Side-chain swaps in a minibinder against a CopG family transcriptional regulator

The target is a CopG family transcriptional regulator.

Target sequence: MTTQKYDNSRSFKLSNQNIANIVEIQNKKGFKSDSEVIRFCLDFVKALIDKDLETQTIAKILEDVNSGSKR

Starting binder sequence: SDAEEAALAAELAGKSKQQIKDVLKDLDQQHDDVIDEYNRKIDDAERNGASGAEVQRLEDEKDDKLQRLVRRMVVTIAAIDKKMQ

All structures and binding outcomes described here come from computation, and none has been measured.

1. The first candidate changes the binder by p.Asp60Asn and p.Leu66Ile, and is predicted to impair binding. Asn60 still rests against target Lys5, and Ile66, like the leucine, only grazes target Phe31. Removing a negative charge beside a lysine may cost some attraction, though binder Val70 and Met84 also lose contact with target Asp43 and Lys60, respectively. The starting design remains the current lead.

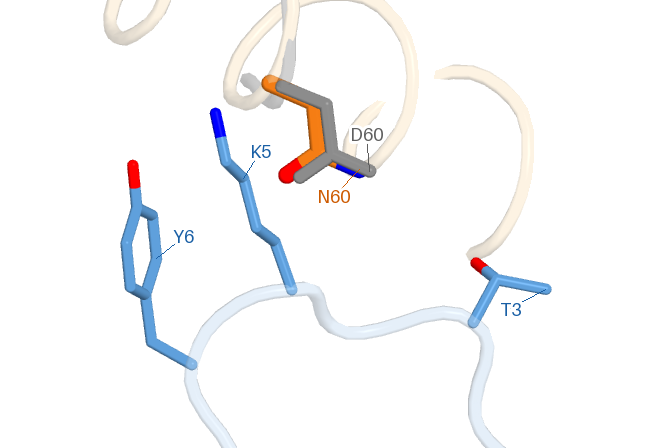
The p.Asp60Asn swap near target Thr3, Lys5 and Tyr6, with the old side chain in gray, the new one in orange and target residues in blue. Only one of the repeated predictions is pictured each time, with dashes for its possible hydrogen bonds; a bond that most other predictions lack is treated as absent in the text.

2. Combining p.Ile77Asp with p.Ala78Tyr is predicted to impair binding severely. In the current lead, Ile77 lies against target Phe44 and Ile61, while Ala78 brushes target Leu53. The candidate cannot be placed reliably on the target, so its contacts are unknown. Burying a carboxylate among nonpolar groups is costly, and a tyrosine may not fit where alanine sat; either could be responsible.

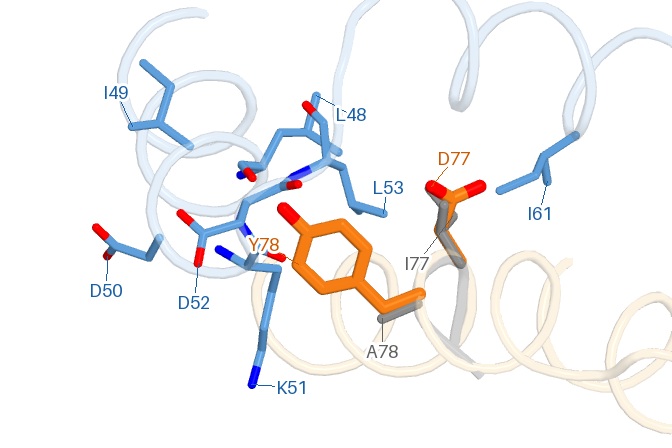
The p.Ile77Asp and p.Ala78Tyr swaps laid onto the earlier design's pose, with target residues Leu48 through Leu53 and Ile61.

3. With p.His31Phe and p.Asp60Tyr, predicted binding is essentially unchanged. Binder Phe31 gives up the histidine's hydrogen bond to target Lys29 but lies against target Lys29, Phe31 and Phe40. Tyr60 keeps the contact with target Lys5 and adds target Tyr6. The extra aromatic contact may simply offset the polar interactions given up, and neither swap is kept.

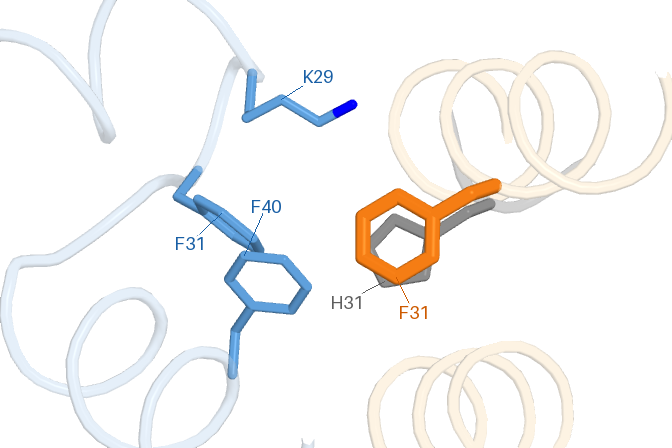
The p.His31Phe swap with target Lys29, Phe31 and Phe40.

4. The single swap p.Asp28Gln is predicted to improve binding. Asp28, in the binder's second helix, formed a salt bridge with target Lys29; the longer, neutral glutamine hydrogen-bonds to target Asn66 instead. Binder Ala78 also settles against target Leu53, while binder Lys17 loses its salt bridge to target Asp64. Target Lys29 had other partners in binder His31 and Asp32, so position 28 may be more useful reaching elsewhere. This candidate becomes the current lead.

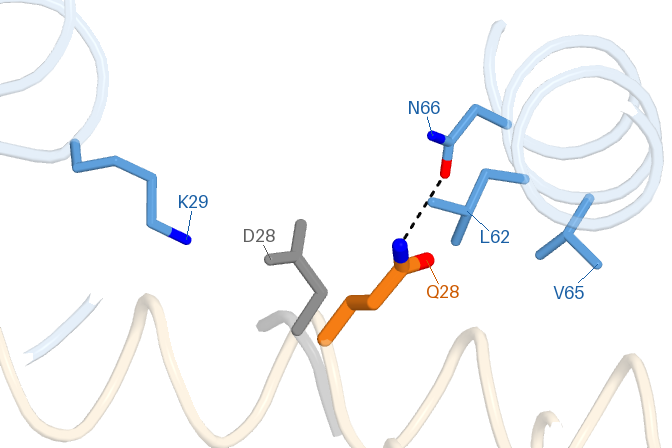
The p.Asp28Gln swap with target Lys29, Leu62, Val65 and Asn66.

5. Together, p.Lys62Arg and p.Asp81Glu make little difference to predicted binding. Arg62 preserves the salt bridge to target Glu36 but comes close to the like-charged target Arg39, and binder Asp63 loses its contacts with that arginine and target Tyr6. Glu81 touches target Leu53 and Thr57 just as aspartate did. The longer side chains find no new favorable partner, and the current lead stands.

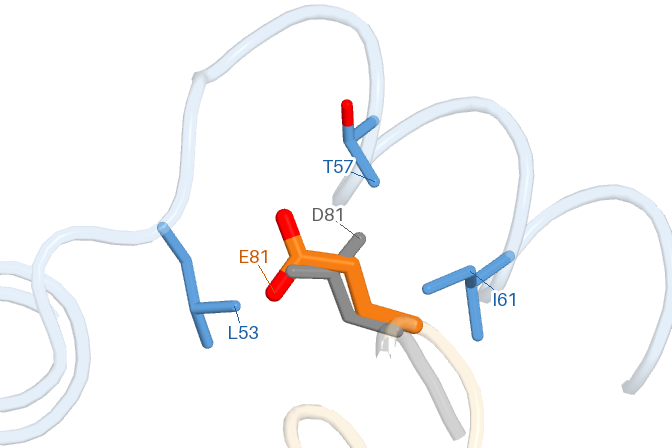
The p.Asp81Glu swap with target Leu53, Thr57 and Ile61.

6. Predicted binding is impaired by p.Gln28Ala with p.Asp60Asn. Alanine cannot make the hydrogen bond to target Asn66, and binder Leu24 comes away from target Val65. Asn60 again stays beside target Lys5. The result fits a useful role for Gln28, but Asn60 was also in the first candidate and may share the cost.

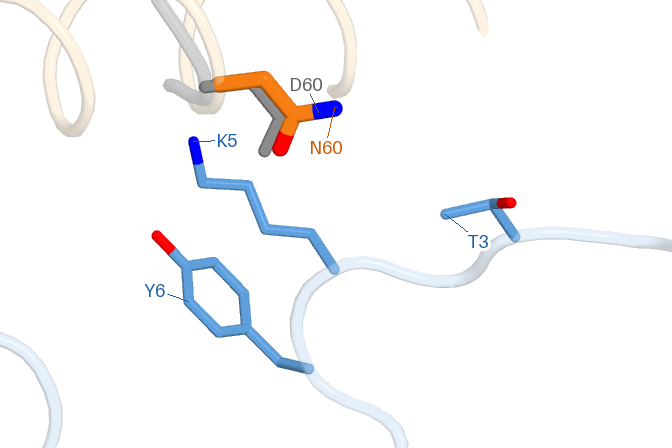
The p.Asp60Asn swap with target Thr3, Lys5 and Tyr6.

7. The pair p.Asp64Tyr and p.Ile80Leu is predicted to impair binding. Binder position 64 exchanges a salt bridge with target Lys5 for contact with target Met1, at the probably mobile end of the chain. Leu80 still meets target Ile61, though with a different branching pattern. Both the lost charge pair and the altered fit are plausible causes.

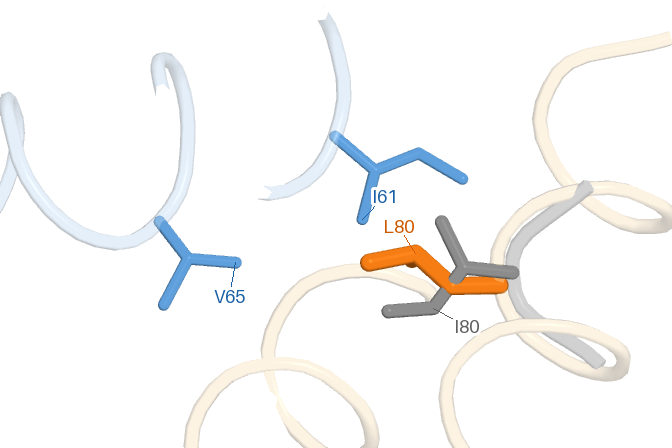
The p.Ile80Leu swap with target Ile61 and Val65.

8. A large impairment of binding is predicted for p.Glu5Met with p.Ala78Ile. In the current lead, Glu5 reaches from the first helix to pair with target Lys51, and Ala78 sits against target Leu53. No dependable arrangement emerges for the new complex. Methionine cannot form the salt bridge, and isoleucine may crowd the space. Both enlargements of Ala78 have now accompanied this result, although neither came alone.

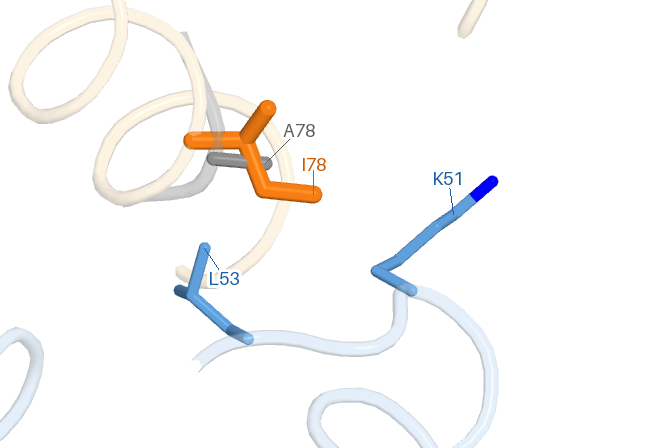
The p.Ala78Ile swap with target Lys51 and Leu53.

9. Introducing p.Asp60Met and p.Asp81Trp leaves predicted binding about level. Met60 stays against target Lys5, while Trp81 retains target Leu53 and Thr57 and extends to target Lys60 and Ile61. Binder Lys17 and Lys21 gain interactions with target Asp64, but the Gln28 hydrogen bond disappears, as do the contacts of binder Leu24 with target Val65 and binder Ile77 with target Leu53. Gains and losses appear to cancel, and the swaps are not kept. A negative charge at position 60 does not seem essential.

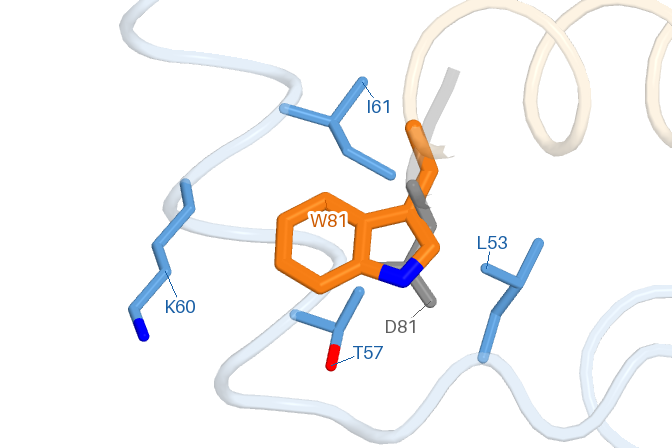
The p.Asp81Trp swap with target Leu53, Thr57, Lys60 and Ile61.

10. The candidate carrying p.Lys21Leu and p.Lys25Glu is predicted to impair binding. Lys21 formed a salt bridge with target Asp64 and leaned on target Val65, which leucine only skims. Lys25 lay along target Val65 and Ser69, whereas glutamate finds no lasting partner. The salt bridge from binder Glu5 to target Lys51 also goes. The lysines probably serve through their long hydrocarbon stems as well as, at position 21, through charge.

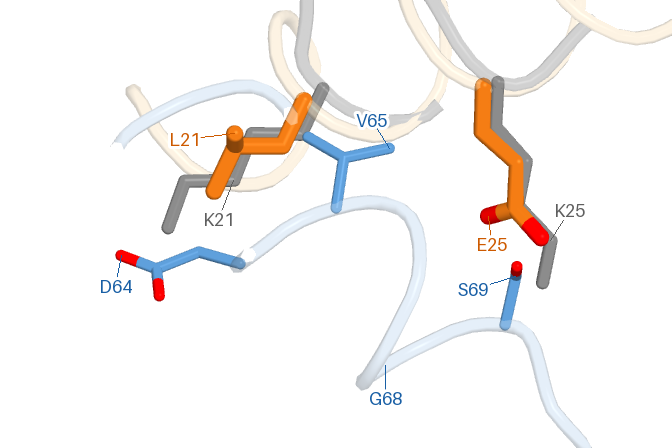
The p.Lys21Leu and p.Lys25Glu swaps with target Asp64, Val65, Gly68 and Ser69.

11. On its own, p.Ile80Thr is predicted to impair binding. Threonine still touches target Ile61, and binder Lys21 even gains contact with target Asp64, so lost partners do not explain the result. Threonine is smaller and puts a hydroxyl beside a nonpolar side chain, which suggests that the quality of the fit matters here. Ile80 stays.

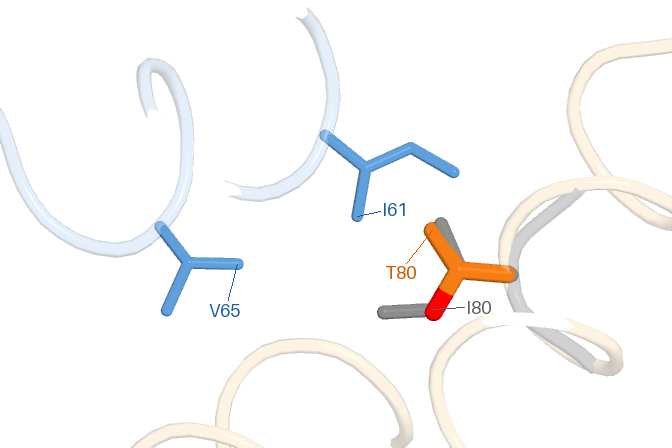
The p.Ile80Thr swap with target Ile61 and Val65.

12. Binding is predicted to improve with p.Asp63Glu and p.Val74Ala. Glu63 keeps the contact with target Tyr6 and the salt bridge to target Arg39, while its acidic neighbor on the target changes from Glu36 to Asp43. Ala74 retains target Ala47 and Leu48 but gives up target Phe44 and Lys51, and binder Met73 now reaches Phe44. A smaller residue may let the third helix seat more comfortably, though the two effects cannot be separated. Both swaps enter the current lead.

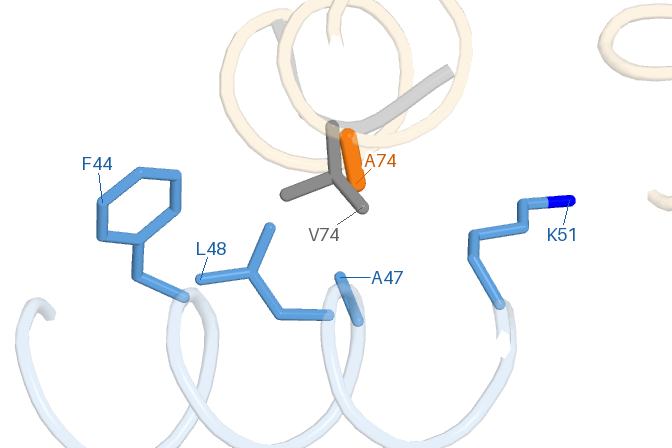
The p.Val74Ala swap with target Phe44, Ala47, Leu48 and Lys51.

13. The swaps p.Asp32Pro and p.Ile77Val are predicted to impair binding sharply. Proline removes the salt bridge to target Lys29 and, lacking a backbone amide hydrogen, is likely to disturb the second helix. Valine, one carbon shorter than isoleucine, holds target Leu53 and Ile61 but no longer reaches target Phe44. Either change could account for much of the loss.

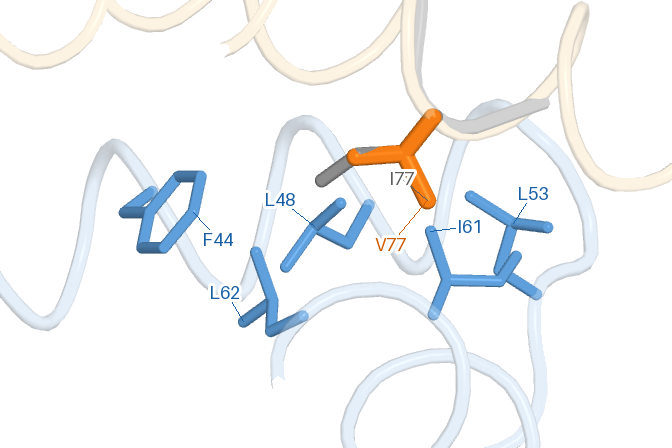
The p.Ile77Val swap with target Phe44, Leu48, Leu53, Ile61 and Leu62.

14. No clear change in predicted binding follows p.Lys25His with p.Arg71Val. His25 only brushes target Val65, where lysine lay against both Val65 and Ser69. Position 71 stays at the margin of target Ala47 with either side chain. Binder Gln67 loses its hydrogen bond to target Asp43, while binder Glu63 lies more closely against target Arg39. These small shifts seem to balance, and the current lead is retained.

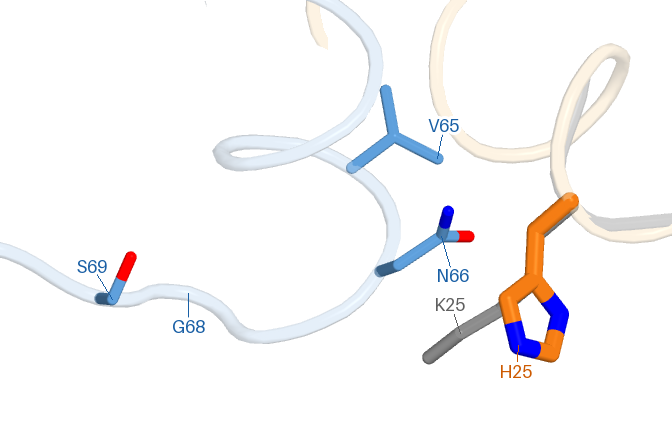
The p.Lys25His swap with target Val65, Asn66, Gly68 and Ser69.

15. Pairing p.Lys25Trp with p.Asp32Asn is predicted to improve binding. Trp25 keeps target Val65 and contacts target Lys70 in place of Ser69. Its broad indole ring is suited to covering a valine and a lysine stem, which may explain an advantage not seen with histidine or glutamate. Asn32 still engages target Lys29, by a hydrogen bond instead of a salt bridge. Neither swap is tested alone, and both pass into the current lead.

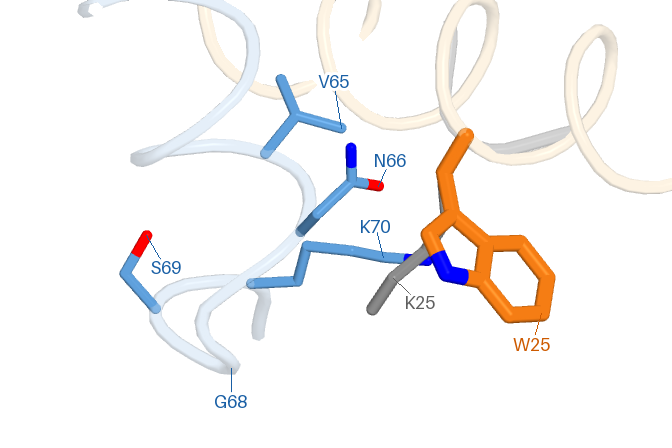
The p.Lys25Trp swap with target Val65, Asn66, Gly68, Ser69 and Lys70.

16. For p.Ile77Val with p.Ile80Phe, the prediction is greatly impaired binding. Val77 again loses target Phe44, although it picks up target Leu48. Phe80 fails to keep the contact with target Ile61, and binder Trp25 leaves target Val65. Both Val77 candidates fare very poorly, which points to the reach of isoleucine as important, but each also carries another potentially disruptive swap.

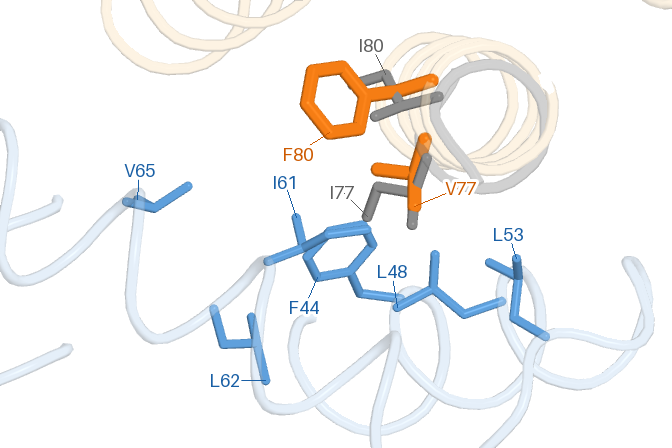
The p.Ile77Val and p.Ile80Phe swaps with target Phe44, Leu48, Leu53, Ile61, Leu62 and Val65.

17. With p.Gln67Arg and p.Asp81His, predicted binding holds roughly steady. Arg67 turns the hydrogen bond with target Asp43 into a salt bridge, and His81 keeps target Leu53 and Thr57. The cost of stripping water from charged groups may offset the new pairing. Neither swap is carried forward.

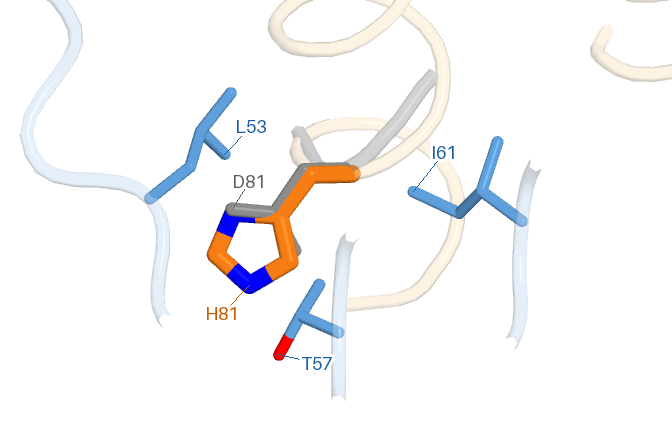
The p.Asp81His swap with target Leu53, Thr57 and Ile61.

The best design overall is candidate 15, which carries p.Lys25Trp, p.Asp28Gln, p.Asp32Asn, p.Asp63Glu and p.Val74Ala. It is predicted to bind far better than the starting design, with a confidently modelled interface.

Final binder sequence: SDAEEAALAAELAGKSKQQIKDVLWDLQQQHNDVIDEYNRKIDDAERNGASGAEVQRLEDEKEDKLQRLVRRMAVTIAAIDKKMQ

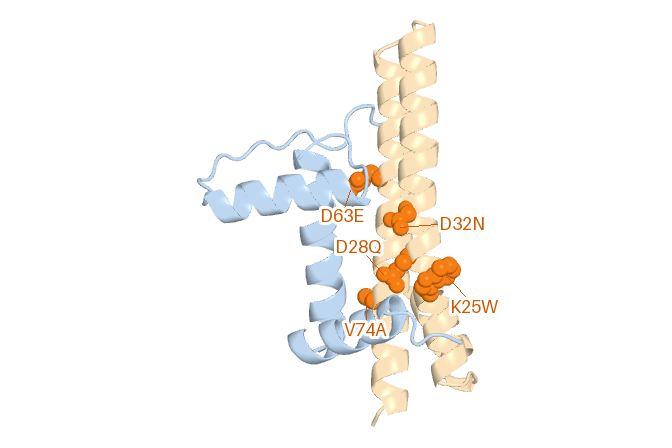
The whole final complex, with the target in pale blue, the binder in pale orange and the side chains that differ from the start as orange spheres.

The predictions favor a closely fitted nonpolar face on the binder's third helix, covering target Phe40, Phe44, Ala47, Leu53 and Ile61. Binder Val70, Met73 and Met84 contribute to it, with isoleucine preferred at 77 and 80 and small alanines in the best design at 74 and 78. On the second helix, they favor Leu24 and a broad aromatic at 25 over target Val65, a glutamine at 28 for target Asn66, and hydrogen-bonding partners at 31 and 32 for target Lys29, which need not be charged.

Around this core, the best model pairs binder Glu5, Lys21, Asp43, Lys62, Glu63 and Asp64 with target Lys51, Asp64, Lys32, Glu36, Arg39 and Lys5, respectively. Binder position 81 accepts varied side chains without predicted gain. The changes to avoid, mostly judged from paired swaps, are shortening or charging position 77, enlarging 78, making 80 polar or aromatic, placing proline in the second helix, and giving up the salt bridges at binder positions 5, 21 and 64.